Designing a nanobody against VirK

The target is the VirK protein, or possibly one domain of it: MPRLAPAALVATLFCTCALPAWASASLNTRAQVLAALKAGDDVSLSTDLSRCTPEQGTPPSQTRGGRHIDAYRITEDGTAAFSGSHFTVANDGKPIQQFMRYQLGADGSVRFTTYMYDLPGLQQRGPMLAYQCAINQGIRFHAD

The starting nanobody, numbered sequentially like the target, is: EVQLVESGGGLVQAGGSLRLSCVASGISIKDNEIAWYRQPPGNERDWVATINKDKIYYADSVKGRFTVSRDNAKNTLYLQMNSLEPEDTATYYCWDMDWLIWGQGTLVTVSS

The predicted pose of the binder on its target:
Amino acid sequence: MPRLAPAALVATLFCTCALPAWASASLNTRAQVLAALKAGDDVSLSTDLSRCTPEQGTPPSQTRGGRHIDAYRITEDGTAAFSGSHFTVANDGKPIQQFMRYQLGADGSVRFTTYMYDLPGLQQRGPMLAYQCAINQGIRFHAD
Amino acid sequence: EVQLVESGGGLVQAGGSLRLSCVASGISIKDNEIAWYRQPPGNERDWVATINKDKIYYADSVKGRFTVSRDNAKNTLYLQMNSLEPEDTATYYCWDMDWLIWGQGTLVTVSS
Repeated sequence: MPRLAPAALVATLFCTCALPAWASASLNTRAQVLAALKAGDDVSLSTDLSRCTPEQGTPPSQTRGGRHIDAYRITEDGTAAFSGSHFTVANDGKPIQQFMRYQLGADGSVRFTTYMYDLPGLQQRGPMLAYQCAINQGIRFHAD
Repeated sequence: EVQLVESGGGLVQAGGSLRLSCVASGISIKDNEIAWYRQPPGNERDWVATINKDKIYYADSVKGRFTVSRDNAKNTLYLQMNSLEPEDTATYYCWDMDWLIWGQGTLVTVSS
């Protein structure tokens, strides 16, 4: 009565348990991004604004960055919207709040907008900046 | 005190030329990302041109007519405006992206 089933079951579970590995997977379409978010996966993005198109009234930028997506919503027109903020200190030593807003459209476009505000009164500091990006065109998404 | 001061604005006829200056004090602008913006009467500020180190960018509406230059010895940014049009009427501002500060502005009026 030697059963290979316990060893095979252990080997099967063994294969699934051998990789709690932190693996980053590229998300290359809106559907993949939304599926990962809806599944509760850890989704992050990286930004390279040199690969985006500045909107009218916005200068080109070489800025690179990245963030985790902590929360999202789907708006009435089907846009997946998510945002972040950065509380920091400007070079003049004054505290500022920067907001970043991402709008992922049905076509895989991503509108990136950013605002900076003085504290504590939230007076806008500098212009609003807006860039037309897309999945793998200035913004990349990853599931971890 | 850190500040940017624009000068050189005035009244000019269409087709004319004008050179704006932006003098920085309290900071060096040598390697900074500094831009010219303009605010037409009753409108929001629009980007005109940017210098970032040795790269210079222009808005499509001013390409070929406006030129940005920087004089590090004078800590001054220039905007040479040629072939001016009535649509170029605006208050012109310096913006330093590294320091997140505006100048006070200089008014340019282009008459037809």

All structures and binding outcomes here are computer predictions, not measurements.

How does a mutant with D98Y and L100W, both in the nanobody's CDR3, compare with the starting design, our first baseline? It is predicted to bind worse. In the baseline, D98 hydrogen-bonds with the target's N91, while L100 rests against the target's M116 and R125 and makes a backbone hydrogen bond with R125. The mutant cannot be placed reliably. Two bulky rings may crowd this region, but neither substitution can be blamed individually.

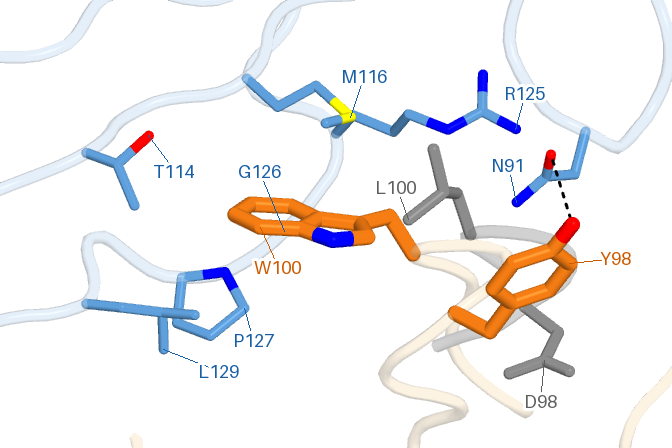
D98Y and L100W near the target's N91, M116 and R125, with old side chains in gray, new ones in orange and target residues in blue. These views use one predicted model apiece and draw its polar contacts as dashes; the text follows the consensus of the predictions, so the two can differ.

What does T50I, in CDR2, do to the starting design? Predicted binding is worse. T50 only grazes the target's P59, and the isoleucine mutant has no dependable pose. A hydrophobic side chain would seem a reasonable neighbor for proline, so the contacts do not explain the loss.

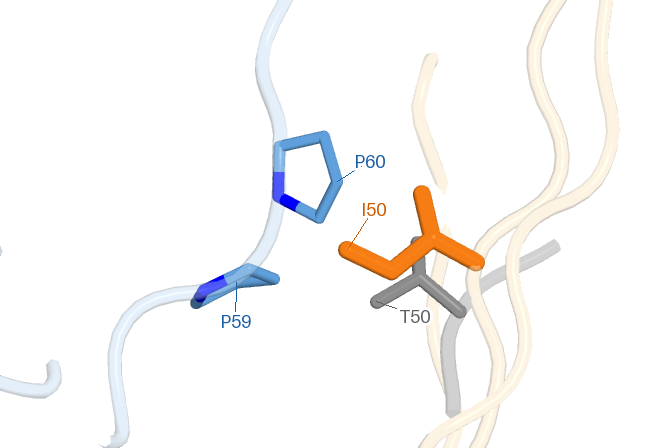
T50I beside the target's P59 and P60.

What happens with W95Y, in CDR3? This mutant is expected to bind worse than the baseline. W95 lies against the target's G126 and P127, and with tyrosine the placement becomes uncertain. Glycine and proline offer a compact surface for an aromatic face, which the broad indole of tryptophan may cover better than a single ring.

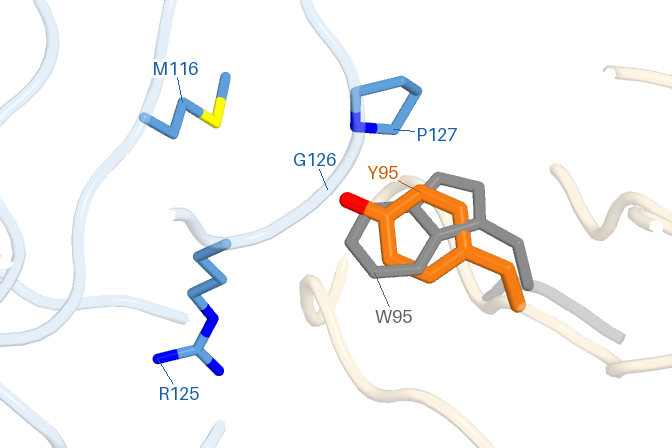
W95Y near the target's G126 and P127.

How does T50V fare in CDR2? The prediction is for worse binding. Valine has nearly the shape of threonine, with a methyl in place of the hydroxyl, yet the mutant finds no clear binding mode. The original light contact with the target's P59 offers no evident reason.

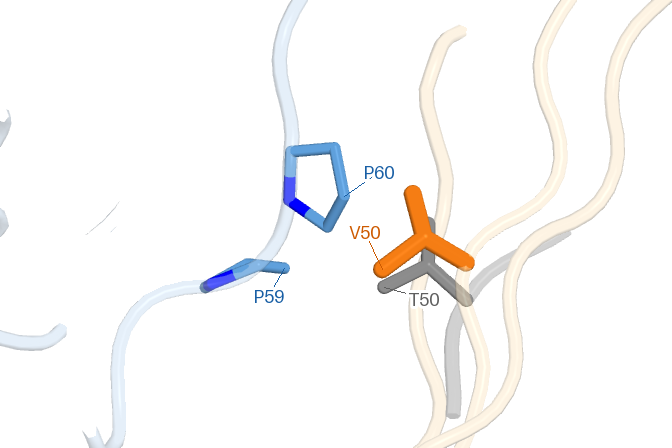
T50V next to the target's P59 and P60.

What is the effect of D98R alone, in CDR3? It is modelled as binding worse. The hydrogen bond between D98 and the target's N91 belongs to a pose that is no longer well supported. Replacing a short, negative side chain with a long, positive one might disturb that contact or the shape of CDR3.

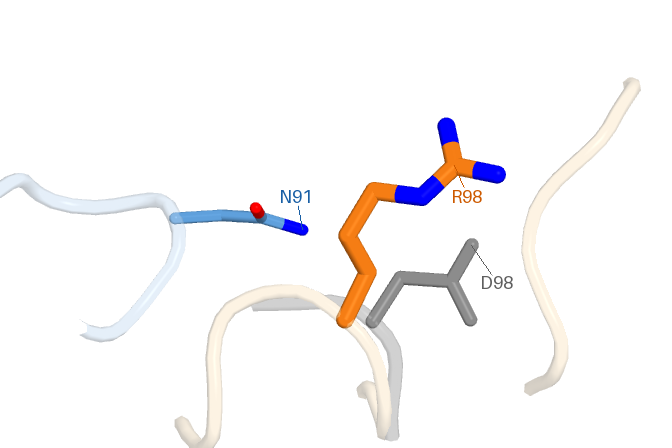
D98R near the target's N91, with the mutant laid onto the earlier design's pose.

What if T50F in CDR2 is combined with D98F in CDR3? The pair is predicted to make binding worse. Where T50 brushed the target's P59 and D98 hydrogen-bonded with its N91, no contacts can now be trusted. Both substitutions exchange a small polar group for a large nonpolar ring, and their effects cannot be separated.

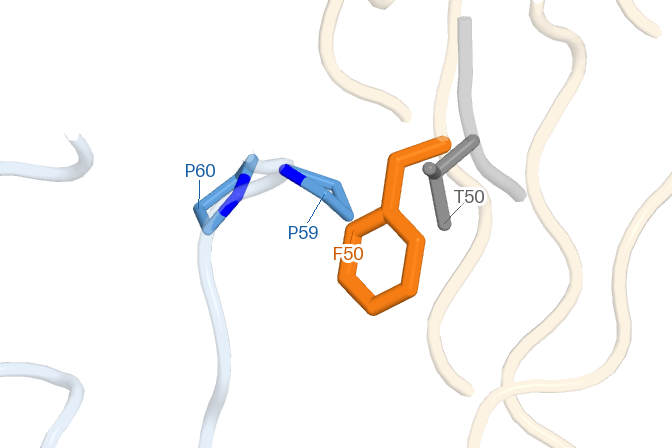
T50F, one of the two substitutions, by the target's P59 and P60.

How does the baseline respond to Y57I, in CDR2? Its computed binding gets worse. The nanobody's Y57 sits against the target's P60, whereas the mutant has no settled position. Aromatic rings stack well on proline, and a branched aliphatic chain may be a poor substitute. The tyrosine hydroxyl is also lost.

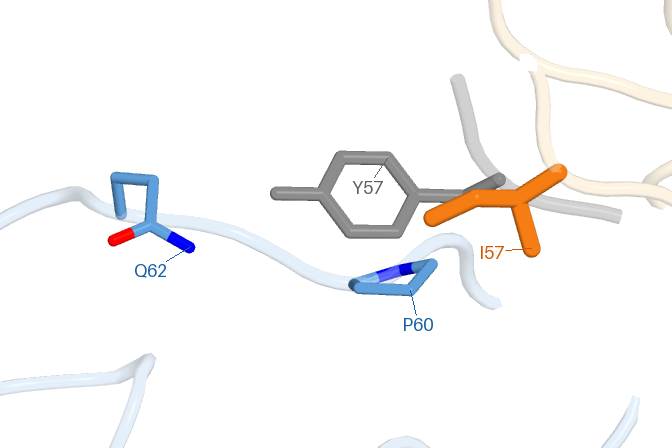
Y57I near the target's P60 and Q62.

What comes of T50R, in CDR2? Worse binding is predicted, so the starting design remains the baseline. The faint contact of T50 with the target's P59 gives way to an uncertain pose. Arginine is long and charged, and the neighboring prolines offer it no countercharge, which may contribute.

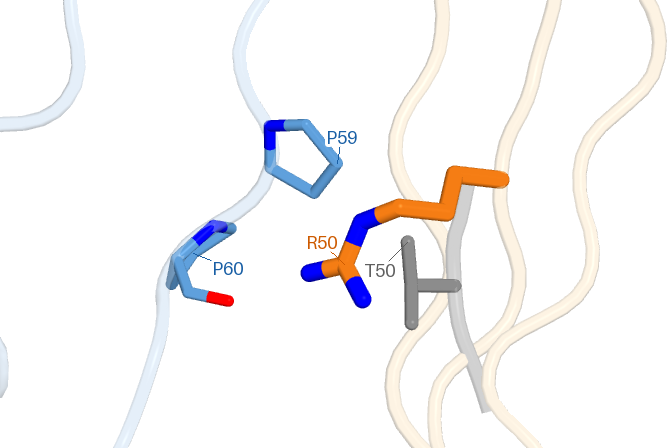
T50R alongside the target's P59 and P60.

What do I27L in CDR1 and W99A in CDR3 do together? This mutant is predicted to bind better and becomes the baseline. Position 27 has no consistent target contact before or after. W99 lay against the target's N91 and D92 and hydrogen-bonded with the backbone involved at its contact with R125. A99 instead sits against N91, and the two form a hydrogen bond between their backbones. The nanobody's I101 gains contact with the target's D92, while D98 loses its bond to N91. A smaller residue may let CDR3 settle differently, although this mutant cannot divide the credit between its substitutions.

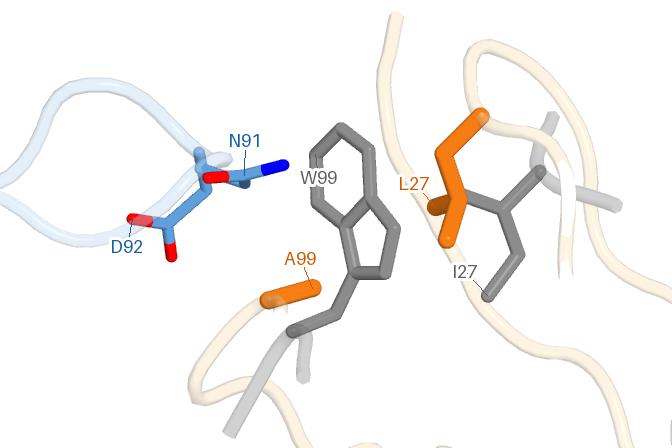
W99A and I27L, with the target's N91 and D92.

How does E33D, in CDR1, affect this new baseline? It is expected to bind far worse. E33 has only a marginal contact with the target's P60, yet shortening it by one methylene, with the charge unchanged, leaves no reliable pose. The contacts do not account for so large an effect.

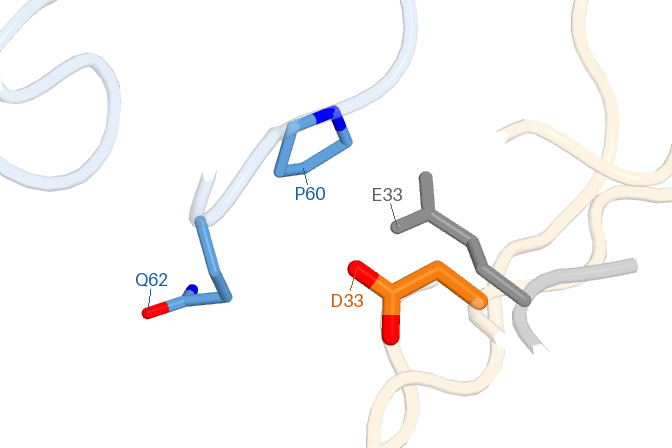
E33D near the target's P60 and Q62.

What does A99N do in CDR3? Predicted binding becomes much worse. A99 fits against the target's N91 and pairs with its backbone, while the asparagine mutant cannot be positioned with any certainty. Its polar amide might compete for backbone hydrogen bonds or favor another loop shape.

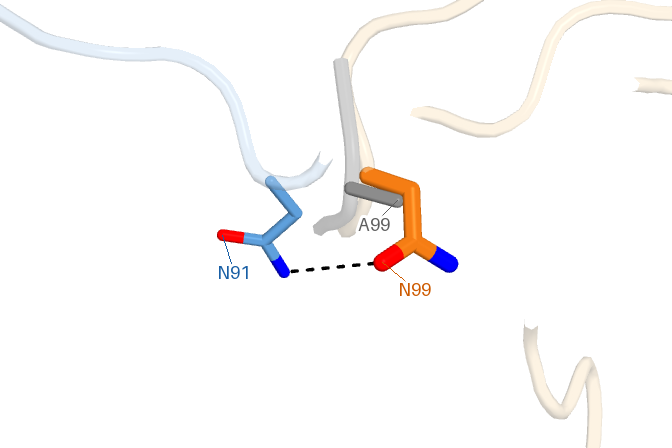
A99N beside the target's N91.

How does Y57I, in CDR2, fare now that I27L and W99A are present? The mutant is computed to bind far worse than the baseline. The tyrosine again rests on the target's P60, and isoleucine again leaves the complex ill defined. Agreement across two backgrounds suggests that tyrosine supplies something isoleucine cannot.

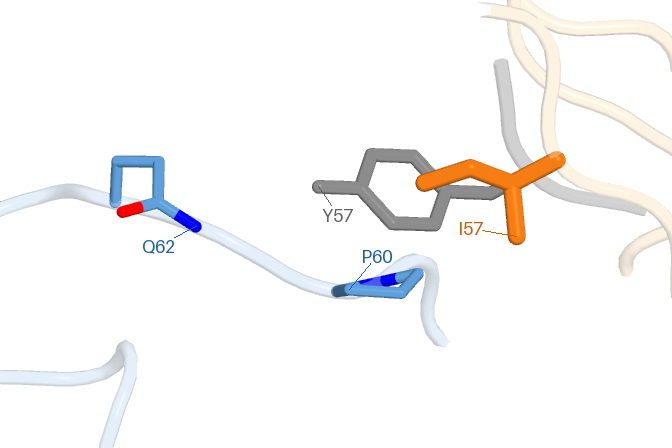
Y57I with the target's P60 and Q62.

What about A99P, in CDR3? Much worse binding is predicted. No trustworthy arrangement replaces the snug contact and backbone hydrogen bond between A99 and the target's N91. Proline has no backbone NH to donate and restricts how a loop can bend, and either property could upset that pairing.

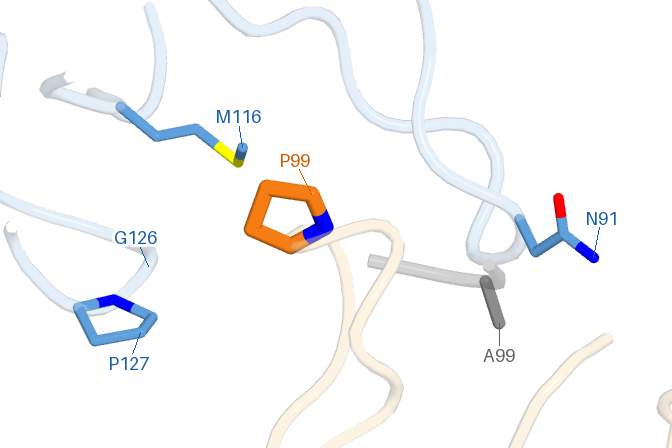
A99P near the target's N91, with the mutant laid onto the earlier design's pose.

What results from Y57F in CDR2 together with L100I in CDR3? The mutant is modelled as binding far worse, and the baseline stands. Y57 lies on the target's P60. L100 nestles against the target's strand residues A90, I96 and M116 and makes a backbone hydrogen bond with its R125. The mutant has no convincing pose. Phenylalanine lacks the hydroxyl and isoleucine branches closer to the backbone than leucine, so either conservative change, or both, could be responsible.

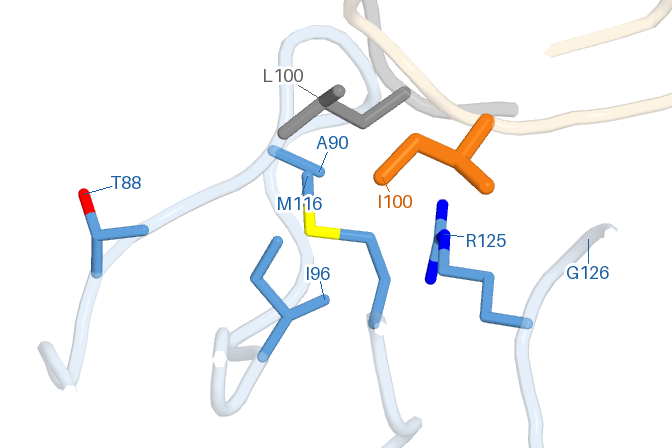
L100I, one of the two substitutions, among the target's A90, I96, M116 and R125.

What does T50I, in CDR2, do on the background of I27L and W99A? Here it is predicted to bind better, and it joins the baseline. Threonine grazed the target's P59, isoleucine grazes its P60, and the nanobody's framework residue V2 gains contact with the target's D92. Such light contacts explain little, though a nonpolar side chain may suit the prolines once the complex is seated differently. The same substitution was unfavorable in the starting design, so its effect depends on the rest of the nanobody.

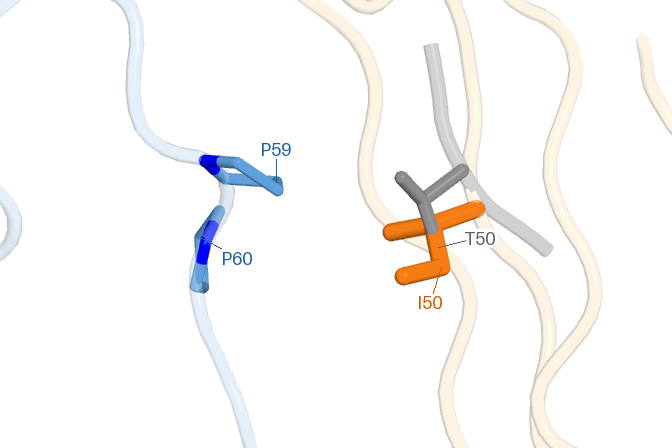
T50I close to the target's P59 and P60.

How does N52L, in CDR2, change things? Predicted binding is better, and the substitution is carried forward. N52 scarcely reached the target's Q62, whereas L52 lies along P60, S61 and Q62. Leucine probably covers this loop more fully, since even polar residues have carbon atoms to pack against. The gain comes despite the loss of V2's contact with the target's D92 and of a hydrogen bond from the nanobody's Y57 to the target's Q62.

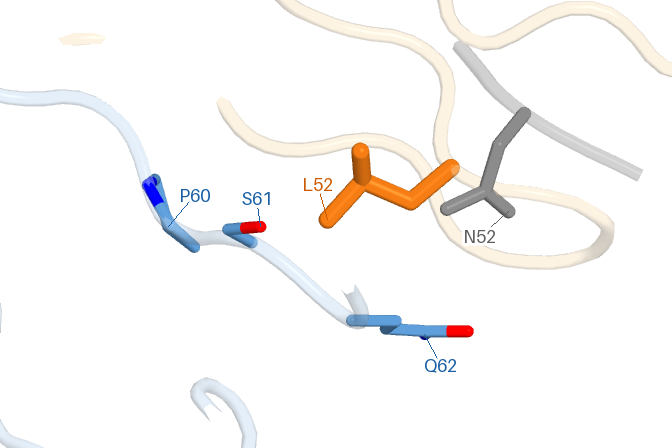
N52L against the target's P60, S61 and Q62.

What happens when A99W returns tryptophan to CDR3? The mutant is expected to bind worse, so alanine stays. W99 recovers its contacts with the target's N91 and D92 and its backbone hydrogen bond with R125. The nanobody's D98 bonds with N91 again, W47 bonds to the backbone of the target's T58, and L100 packs against R125. Lost are the backbone pairing of A99 with N91, the contact of V2 with N91, and that of I101 with D92. The arrangement alanine allows seems to be worth more than these additions. With position 99 changed alone, this also supports W99A as a source of the earlier gain.

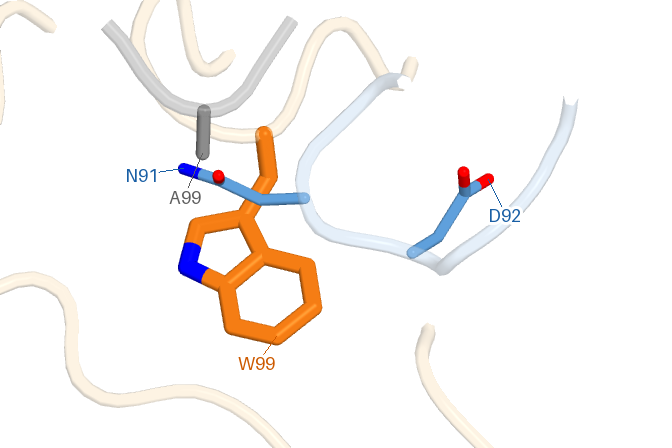
A99W near the target's N91 and D92.

What is the effect of M97F, in CDR3? It is predicted to bind better and is kept. M97 has no lasting contact with the target, but F97 meets the target's P59, P127 and L129, and the nanobody's L100 gains contact with the target's A90. The rigid ring appears to bridge two proline-bearing loops and a strand leucine, a nonpolar site that flexible methionine leaves unused.

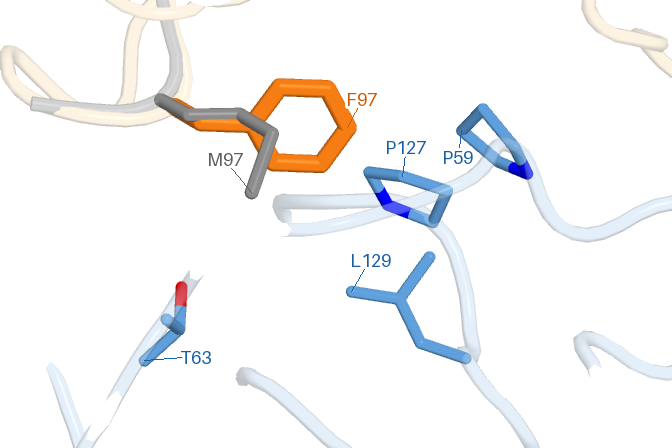
M97F among the target's P59, T63, P127 and L129.

The best design overall carries I27L, T50I, N52L, M97F and W99A. It is predicted to bind far better than the starting nanobody, with a confidently modelled interface.

Its sequence is: EVQLVESGGGLVQAGGSLRLSCVASGLSIKDNEIAWYRQPPGNERDWVAIILKDKIYYADSVKGRFTVSRDNAKNTLYLQMNSLEPEDTATYYCWDFDALIWGQGTLVTVSS

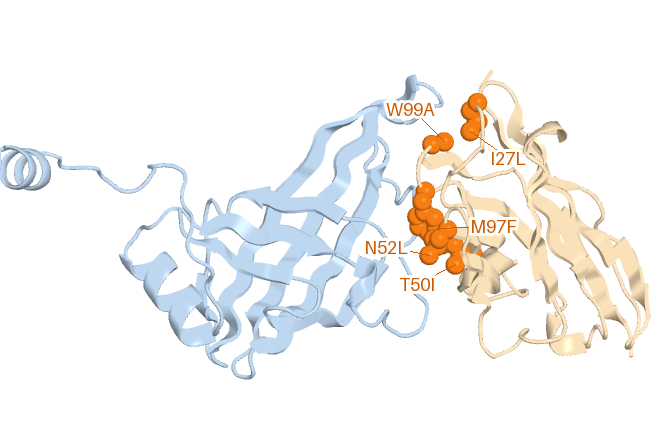
The whole final complex, with the target in pale blue, the nanobody in pale orange and side chains that differ from the start as orange spheres.

For VirK, the predictions favor aromatic and aliphatic side chains over the target's loop from G57 to Q62. The nanobody's W47 covers G57 through P60, I50 meets P59, Y57 rests on P60, and L52 lies along S61 and Q62. Around the target's P127 they favor aromatic rings: the nanobody's Y37, W95 and W102 gather there, and F97 links that proline to the target's P59 and L129. Of these, Y37, W47 and W102 were never varied.

Beside the target's N91, the favored residue at nanobody position 99 is a small alanine that permits backbone pairing, flanked by V2 on N91 and I101 on the target's D92. Leucine at 100 fits the target's hydrophobic A90, I96 and M116, and both L100 and W102 make backbone hydrogen bonds with the target's R125.

In the nanobody, the predictions argue against asparagine, proline or tryptophan at 99, isoleucine at 57, aspartate at 33 and the combination of Y57F and L100I. On the starting background they also disfavor tyrosine at 95, arginine at 98, valine or arginine at 50, and the aromatic pairs at 98 and 100 or at 50 and 98. Those verdicts may not transfer, since isoleucine at 50 is favored only once I27L and W99A are in place.